Client: I have a 92-residue minibinder and a target, an adenine methyltransferase, possibly just one domain of it.
Target: MKQLAYMPKSKKQEHLTPDLIFDLIKEHWNISKEEFYDPCPPGTPFRAPIFFNGLYGDWKNLNYVNSPFEKEILQAFVKKAVEQFIENGFRSVLLCPTKTDQDWFHDFILANNFEILWIRKRLKFKGNKHHATDTHFLVMIE
Starting binder: SKEEELLRIQKRLRRKHVAIMGKMREAVARKDREALKEVREELKELKKEYKEFLKELKEAGAPKYKIRFNKFIIKHKKRAVKKAKRLYDEAQ

The predicted pose of the binder on its target:
Amino acid sequence: MKQLAYMPKSKKQEHLTPDLIFDLIKEHWNISKEEFYDPCPPGTPFRAPIFFNGLYGDWKNLNYVNSPFEKEILQAFVKKAVEQFIENGFRSVLLCPTKTDQDWFHDFILANNFEILWIRKRLKFKGNKHHATDTHFLVMIE
Amino acid sequence: SKEEELLRIQKRLRRKHVAIMGKMREAVARKDREALKEVREELKELKKEYKEFLKELKEAGAPKYKIRFNKFIIKHKKRAVKKAKRLYDEAQ
């Protein structure tokens, strides 16, 4: 199995979650922003050294994940969230683009019947000039 | 319906899993060997319940991706049983 100590990725995670997302989470799941551990905080480098990012090591009891949306990175974080639940019982809320054609959506999300909260508005992430080209959803991994 | 029944079973197993893993974390924090032994036995039973659930999924004709994922879950439960044994052996 090839090991990649360095994964060629796009720019750093620069998409700051709009406050409305945490308002939705509080309204729907009654969880406050302060209760979350963030395994992929803004500015996380995914190139080198990869060992600092949230794809390695254990998370915490309750997590919020806004990873880069590149297919391979997003799939890795979705898989990691599921693994953290299976191995440790740790729960996670993920913010995902509506890429329902991609394998991770079927293999991890639909296969497990995780609860999805579809976001009605196109998000404008802090740091972006325009609203996102995709719609998004929140999913509770538990 | 059969689909609704399977969903109820899946949710029940997930609740058991969260409870057992919370119990394990507390037992580790307290260095409670007896609680770790109980956790190990509960994980063994949960693994058996997931194997039974996988059999029901196959009999109901569940799609291949659901079958693959539940095999993955069972593999993880096997590792969790070994982890609980290791933690039990390490506790004094």
How does the starting design sit?

Consultant: Helices 1 and 3 of the binder lie along the target, gripping the helix around K79 to N88, the stretch from H106 to F114, and nearby loops. On helix 1, Q10 hydrogen-bonds to target N113, R14 reaches F85, N112 and F114, H17 covers F85 and I86, and R25 bonds to N61 and N88. On helix 3, R68 pairs with D107 and R79 with E87, while F69 and F72 supply greasy contact. All of this is computed, the structures and the outcomes alike; nothing has been measured, and whether any version really binds is unknown.

Client: The first trial is Q10H+R14I+M21T+K66N. Is that a neutral change as far as binding goes?

Consultant: No, it's predicted to be strongly detrimental, so the starting design remains the running best. Before the change, Q10 bonds to N113, R14 bonds to N112 and lies against F85 and F114, M21 covers N88 and G89, and K66 rests on A111. The variant has no trustworthy modelled pose, so its new contacts can't be read. Losing R14's hydrogen bonds may contribute, since isoleucine can't form them, but four changes came together and none can be singled out.

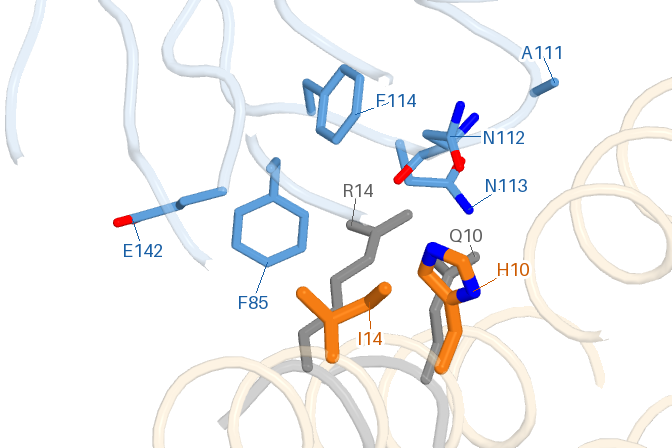
Q10H and R14I near target residues N112, N113 and F114, with the old side chains gray, the new ones orange and the target blue; the variant is laid onto the earlier pose. These views use one predicted model apiece and draw its polar contacts as dashes; the text goes by what most predictions agree on, which may be fewer bonds.

Client: Next, R25E on helix 1. Any binding benefit?

Consultant: None; it's a predicted liability, and the change is dropped. R25 bonds to N61 and to the backbone of N88, and rests on F90. E25 only grazes N61, and R14 loses its contact with F114. The likely reason is the reversed charge, which seems poorly suited to this spot.

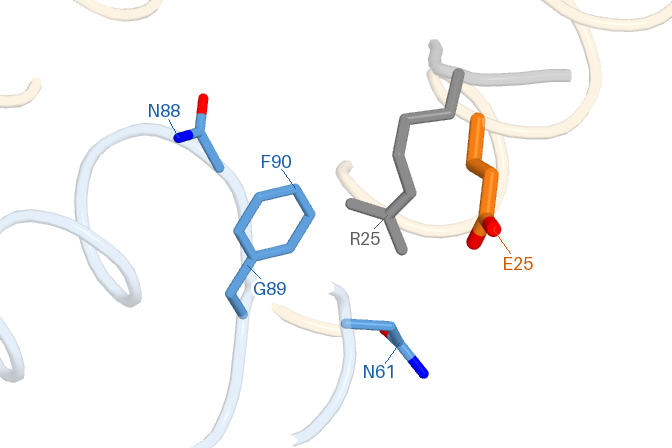
R25E beside target residues N61, N88, G89 and F90.

Client: Does K66M, on helix 3, reduce how well the binder holds onto the target?

Consultant: Yes, the predicted hold is reduced, and K66 stays. The lysine lies against A111, which the methionine scarcely meets. Q10 and Y65 pick up contacts with A111, N112 and L110, but R25 loses N88 and F90. Perhaps the lysine's positive charge is worth more here than extra grease, though the contacts don't settle it.

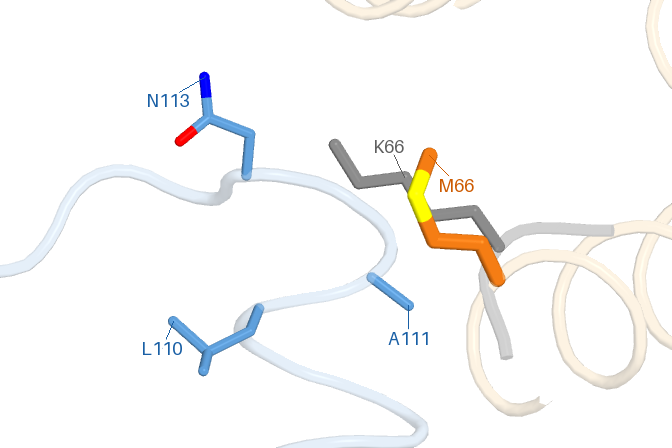
K66M near target residues L110, A111 and N113.

Client: Then Q10F+R14L+Y65W+F69I. Is this one neutral for binding?

Consultant: No, the prediction is far worse, and the running best is unchanged. It replaces two polar side chains on helix 1 that bond to N112 and N113, and two aromatic ones on helix 3: Y65, which covers A111, and F69, which sits against V82, F108 and N112. No dependable pose comes out. Greasy side chains at 10 and 14 can't replace those hydrogen bonds, which may matter, but the trial can't separate the four.

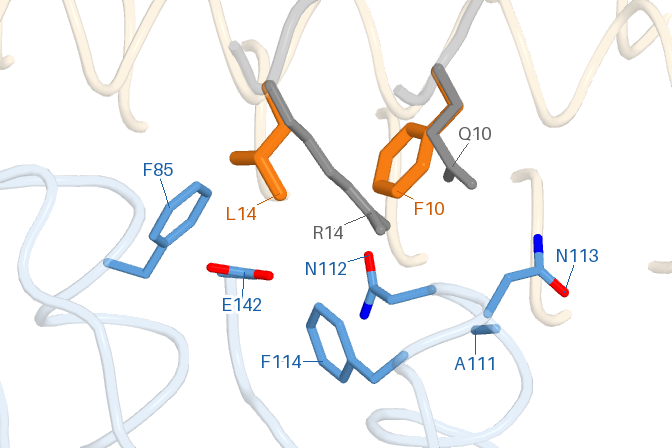
Q10F and R14L near target residues F85, N112, N113 and F114, with the variant laid onto the earlier pose.

Client: Back to position 25, with R25V. Any binding benefit there?

Consultant: Yes, a predicted benefit, and R25V joins the running best. The arginine's bonds to N61 and N88 go, and V25 rests on G89 instead. Elsewhere, Q10 bonds to the backbone of A111, M21 reaches F85 and Y65 reaches H106, while L7 loses N113 and R14 loses F85 and N112. A small, uncharged side chain seems to be tolerated where a negative one isn't.

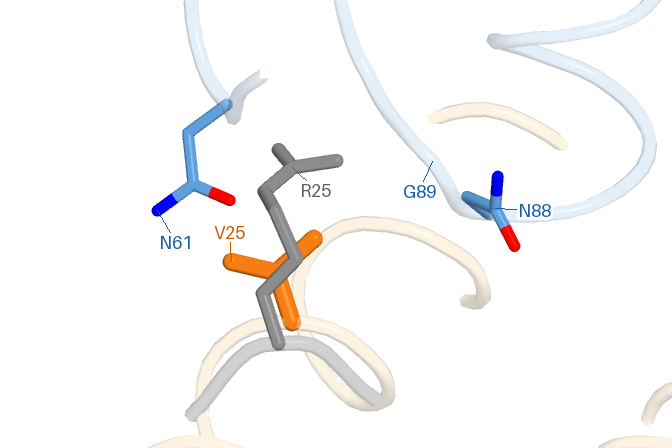
R25V near target residues N61, N88 and G89, with the old binder laid onto the new pose.

Client: Does H17F+Y65R+H76Q+K77R reduce how well the binder holds on?

Consultant: Yes, the hold is predicted to be far weaker, so all four are left out. In the running best, H17 lies on F85 and I86, Y65 covers H106, L110 and A111, H76 bonds to E87, and K77 bonds to the backbone of I86. The variant's pose is too uncertain to show what replaces them. Y65R swaps an aromatic contact for a charge, one possible cause among four.

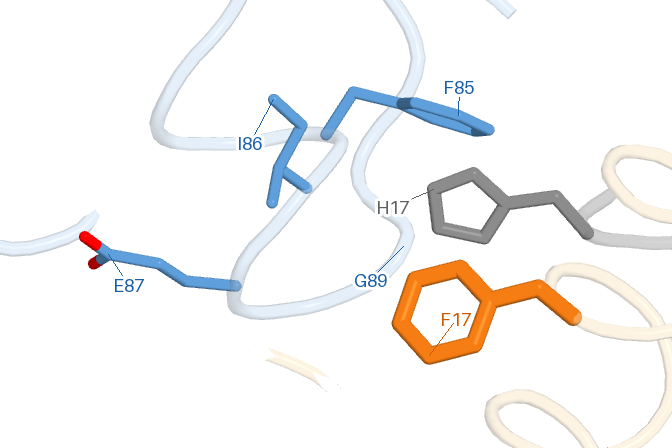
H17F near target residues F85, I86, E87 and G89.

Client: K11F, on helix 1. Is it neutral as far as binding goes?

Consultant: No, it's beneficial, and by a large predicted margin, so it's carried forward. K11 has no steady contact with the target, whereas F11 lies against N113. Q10 also settles on N112, and F69 on F114. The probable reason is that a broad aromatic ring covers surface the lysine left unused.

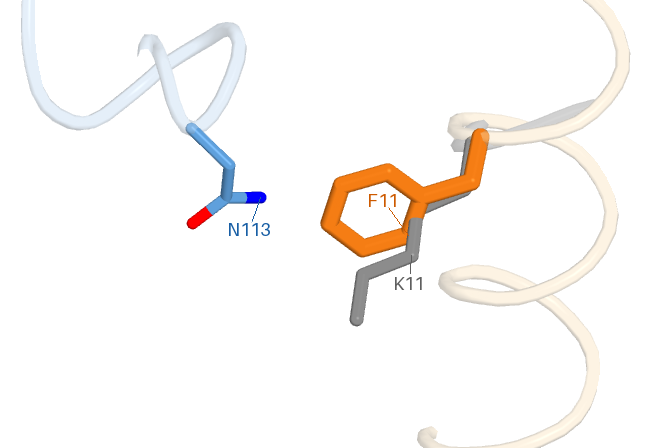
K11F beside target residue N113.

Client: What about E38Q, on helix 2? Any binding benefit?

Consultant: No benefit and no harm is predicted, and E38 is kept. Neither side chain has a steady contact with the target. Helix 2 faces away from the interface, so removing one charge there probably goes unnoticed.

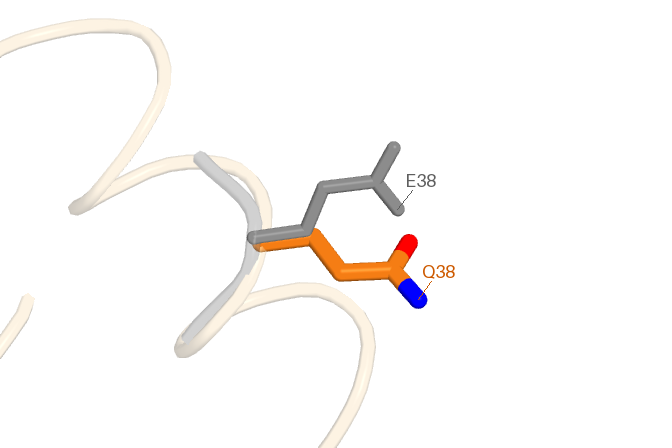
E38Q on helix 2, with no target residue close enough to be drawn.

Client: Does F11K+V25R+Y50F+K77Y reduce the binder's hold? The first two restore starting residues.

Consultant: Yes, the prediction is far worse, and the running best stands. K11 again has no steady contact, R25 just brushes N61, N88 and G89, and position 50 touches nothing either way. Y77 still rests on I86 but lacks the lysine's hydrogen bond to that residue's backbone. Giving up F11's aromatic contact fits the result, though so might the change at 77; the trial doesn't separate them.

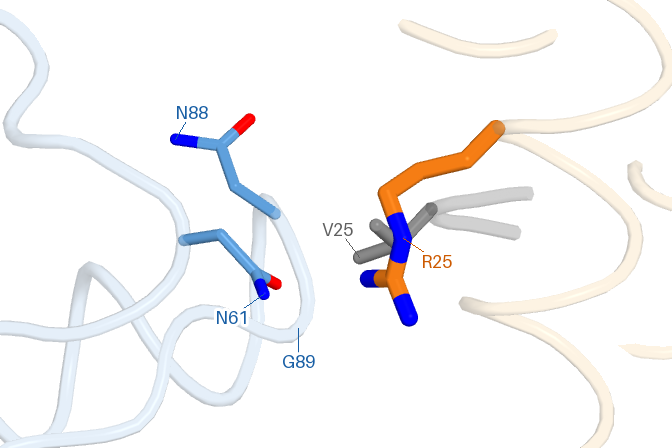
V25R near target residues N61, N88 and G89.

Client: Q10L+M21Y+R68S+A80V next. Is it a neutral change?

Consultant: No, it's predicted to be highly detrimental, and none of it is kept. Q10 bonds to N113 and the backbone of A111, M21 covers F85, N88 and G89, R68 forms a salt bridge with D107, and A80 sits against E87. No reliable pose emerges with the replacements. Serine can't make R68's salt bridge, which may hurt, but the blame can't be divided.

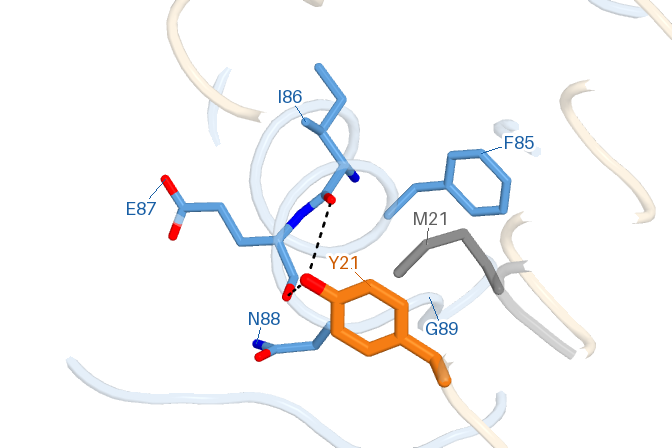
M21Y near target residues F85, I86, E87, N88 and G89.

Client: A19G, on helix 1. Any binding benefit?

Consultant: None to speak of, and no harm: the prediction is about level, and A19 stays. Neither alanine nor glycine has a steady contact with the target. The change removes only a methyl group, away from the interface, which probably explains why so little happens.

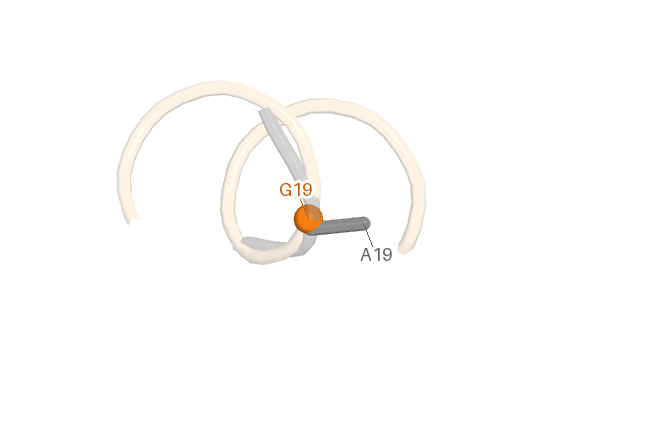
A19G on helix 1, with no target residue close enough to be drawn.

Client: Does F72Y, on helix 3, reduce how well the binder holds on?

Consultant: Yes, severely, according to the prediction, so F72 remains. The phenylalanine nestles among K79, V82, E83, I86 and F108. The tyrosine version gives no pose worth reading. The two differ by a single hydroxyl, so a polar group is probably unwelcome in this largely greasy setting.

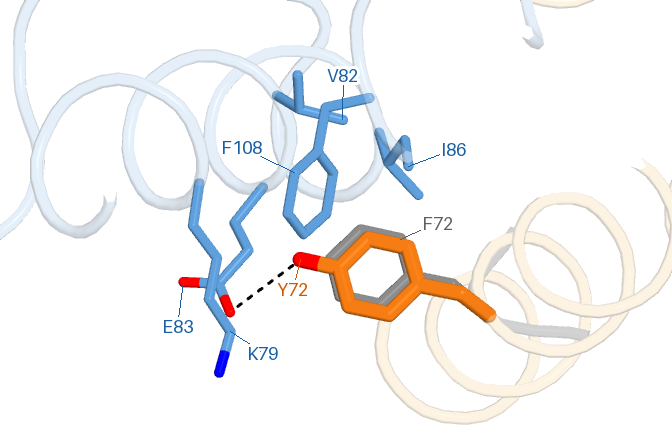
F72Y among target residues K79, V82, E83, I86 and F108.

Client: R79H, also on helix 3. Is that neutral for binding?

Consultant: Yes, it's predicted to be neutral, and R79 is retained. The arginine lies against E87 and forms a salt bridge with it; the histidine keeps the contact and makes a hydrogen bond instead. Either polar side chain seems able to satisfy E87.

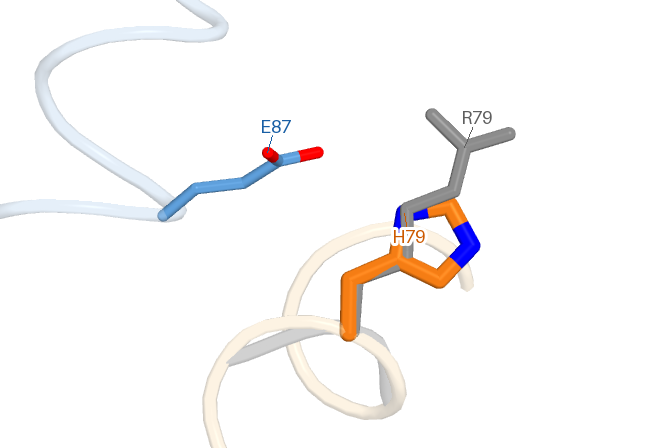
R79H beside target residue E87.

Client: One position along, A80K. Any binding benefit?

Consultant: None; it's a serious predicted liability, and A80 stays. The alanine rests against E87, a residue whose charge might be expected to welcome a lysine. Yet no credible pose results. Size is the likelier problem: there may be little room here for a long side chain.

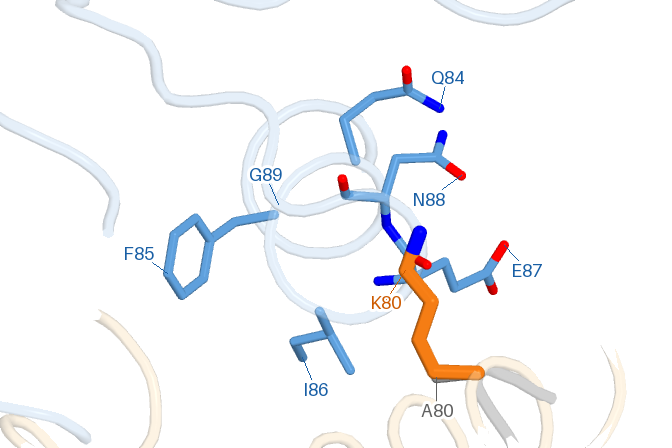
A80K near target residues F85, I86, E87 and N88, with the variant laid onto the earlier pose.

Client: Does Q10S+H17V+K66I+H76N reduce the hold?

Consultant: Yes, greatly, by prediction, and the running best is unchanged. At stake are Q10's bonds to A111 and N113, H17's cover over F85 and I86, K66's light touch on A111, and H76's bond to E87 with its contacts on E83 and I86. The new pose can't be trusted. Three of the four replacements are smaller, so lost reach may matter, but no single change can be blamed.

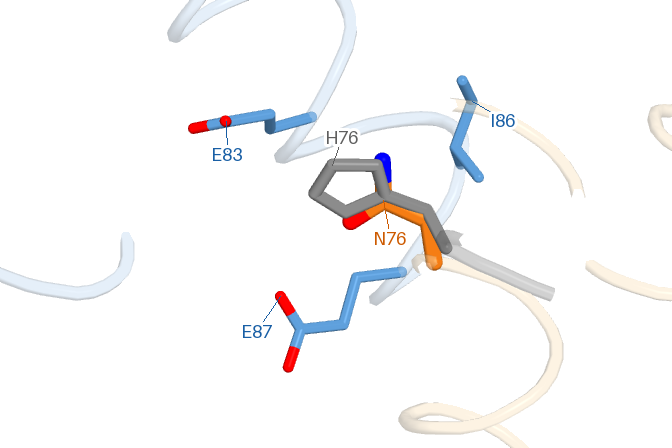
H76N near target residues E83, I86 and E87.

Client: K77Y now comes alone. Is it neutral?

Consultant: No, it's detrimental, with a large predicted loss, so K77 stays. The tyrosine still rests on I86 but gives up the lysine's hydrogen bond to the I86 backbone. H17 gains a bond to that same backbone, while V18 loses E142, M21 loses F85 and V25 loses G89. The missing lysine bond is a plausible cause, and bulk alone doesn't make up for it.

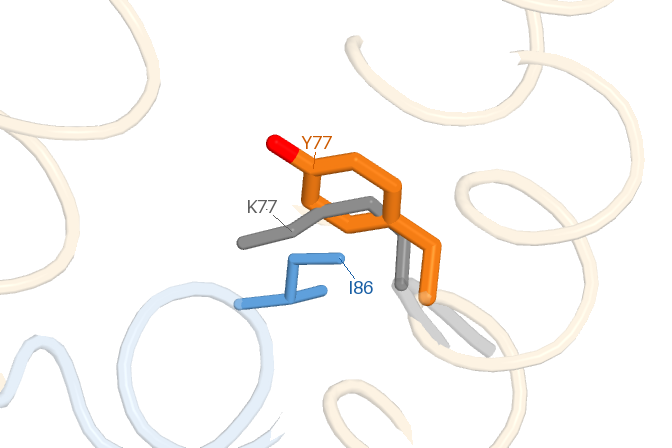
K77Y beside target residue I86.

Client: And V25R+K47R+F69G+L87A. Any binding benefit from this set?

Consultant: Yes, a predicted benefit, and all four changes enter the running best. That's hard to explain from the contacts. F69 lies against V82, F108, A111, N112 and F114, while G69 only skims D107 and A111. R25 brushes N61 and N88, and positions 47 and 87 have no steady contact before or after. L7 regains N113 and R14 regains F85 and F114, but F11 loses N113. No single change earns the credit.

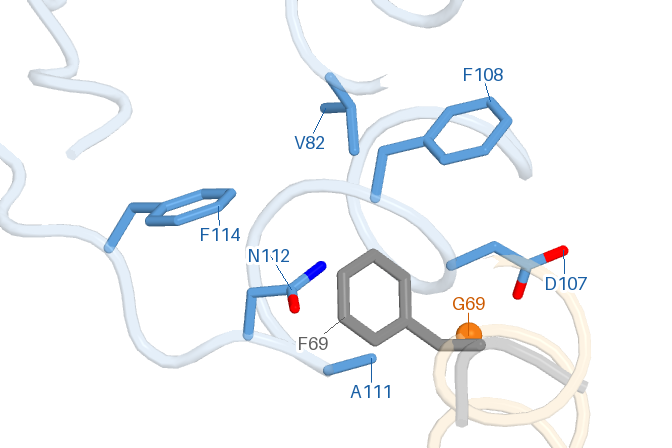
F69G near target residues V82, D107, F108, A111, N112 and F114.

Client: So which design finishes on top?

Consultant: This last one, predicted to be far better than the start. It differs by K11F, K47R, F69G and L87A; residue 25 is arginine again.
Final binder: SKEEELLRIQFRLRRKHVAIMGKMREAVARKDREALKEVREELKELRKEYKEFLKELKEAGAPKYKIRGNKFIIKHKKRAVKKAKRAYDEAQ

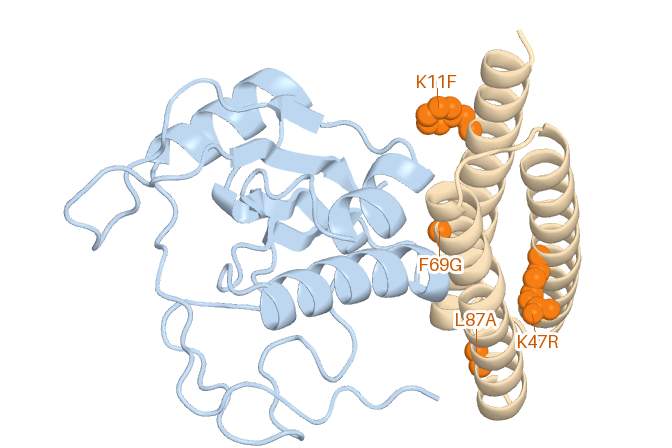
The whole final complex, with the target pale blue, the binder pale orange, and the side chains that differ from the start as orange spheres.

Client: What does this target want from a binder?

Consultant: The predictions favor two helices that combine a greasy core with well-placed polar groups. On helix 3, keep phenylalanine at 72, against V82, I86 and F108; even an added hydroxyl is costly. Keep 80 small, and keep lysine at 77 rather than tyrosine, though its bond to I86 doesn't appear in every pose. Lysine at 66 also beats methionine. At 79, arginine or histidine can answer E87's negative charge.

On helix 1, an aromatic at 11 brings the clearest gain, even though its contact with N113 fades in the final pose. At 25, avoid a negative charge; valine helps in one setting, and arginine returns within a successful set. Q10, R14, H17 and M21 hold much of the interface, as do Y65, R68 and H76 on helix 3. Their replacements fail only in groups, so keeping them is the cautious choice, not a proven need. Position 69 is open: glycine appears in a set that gains, isoleucine in one that fails. Surface positions such as 19 and 38 matter little.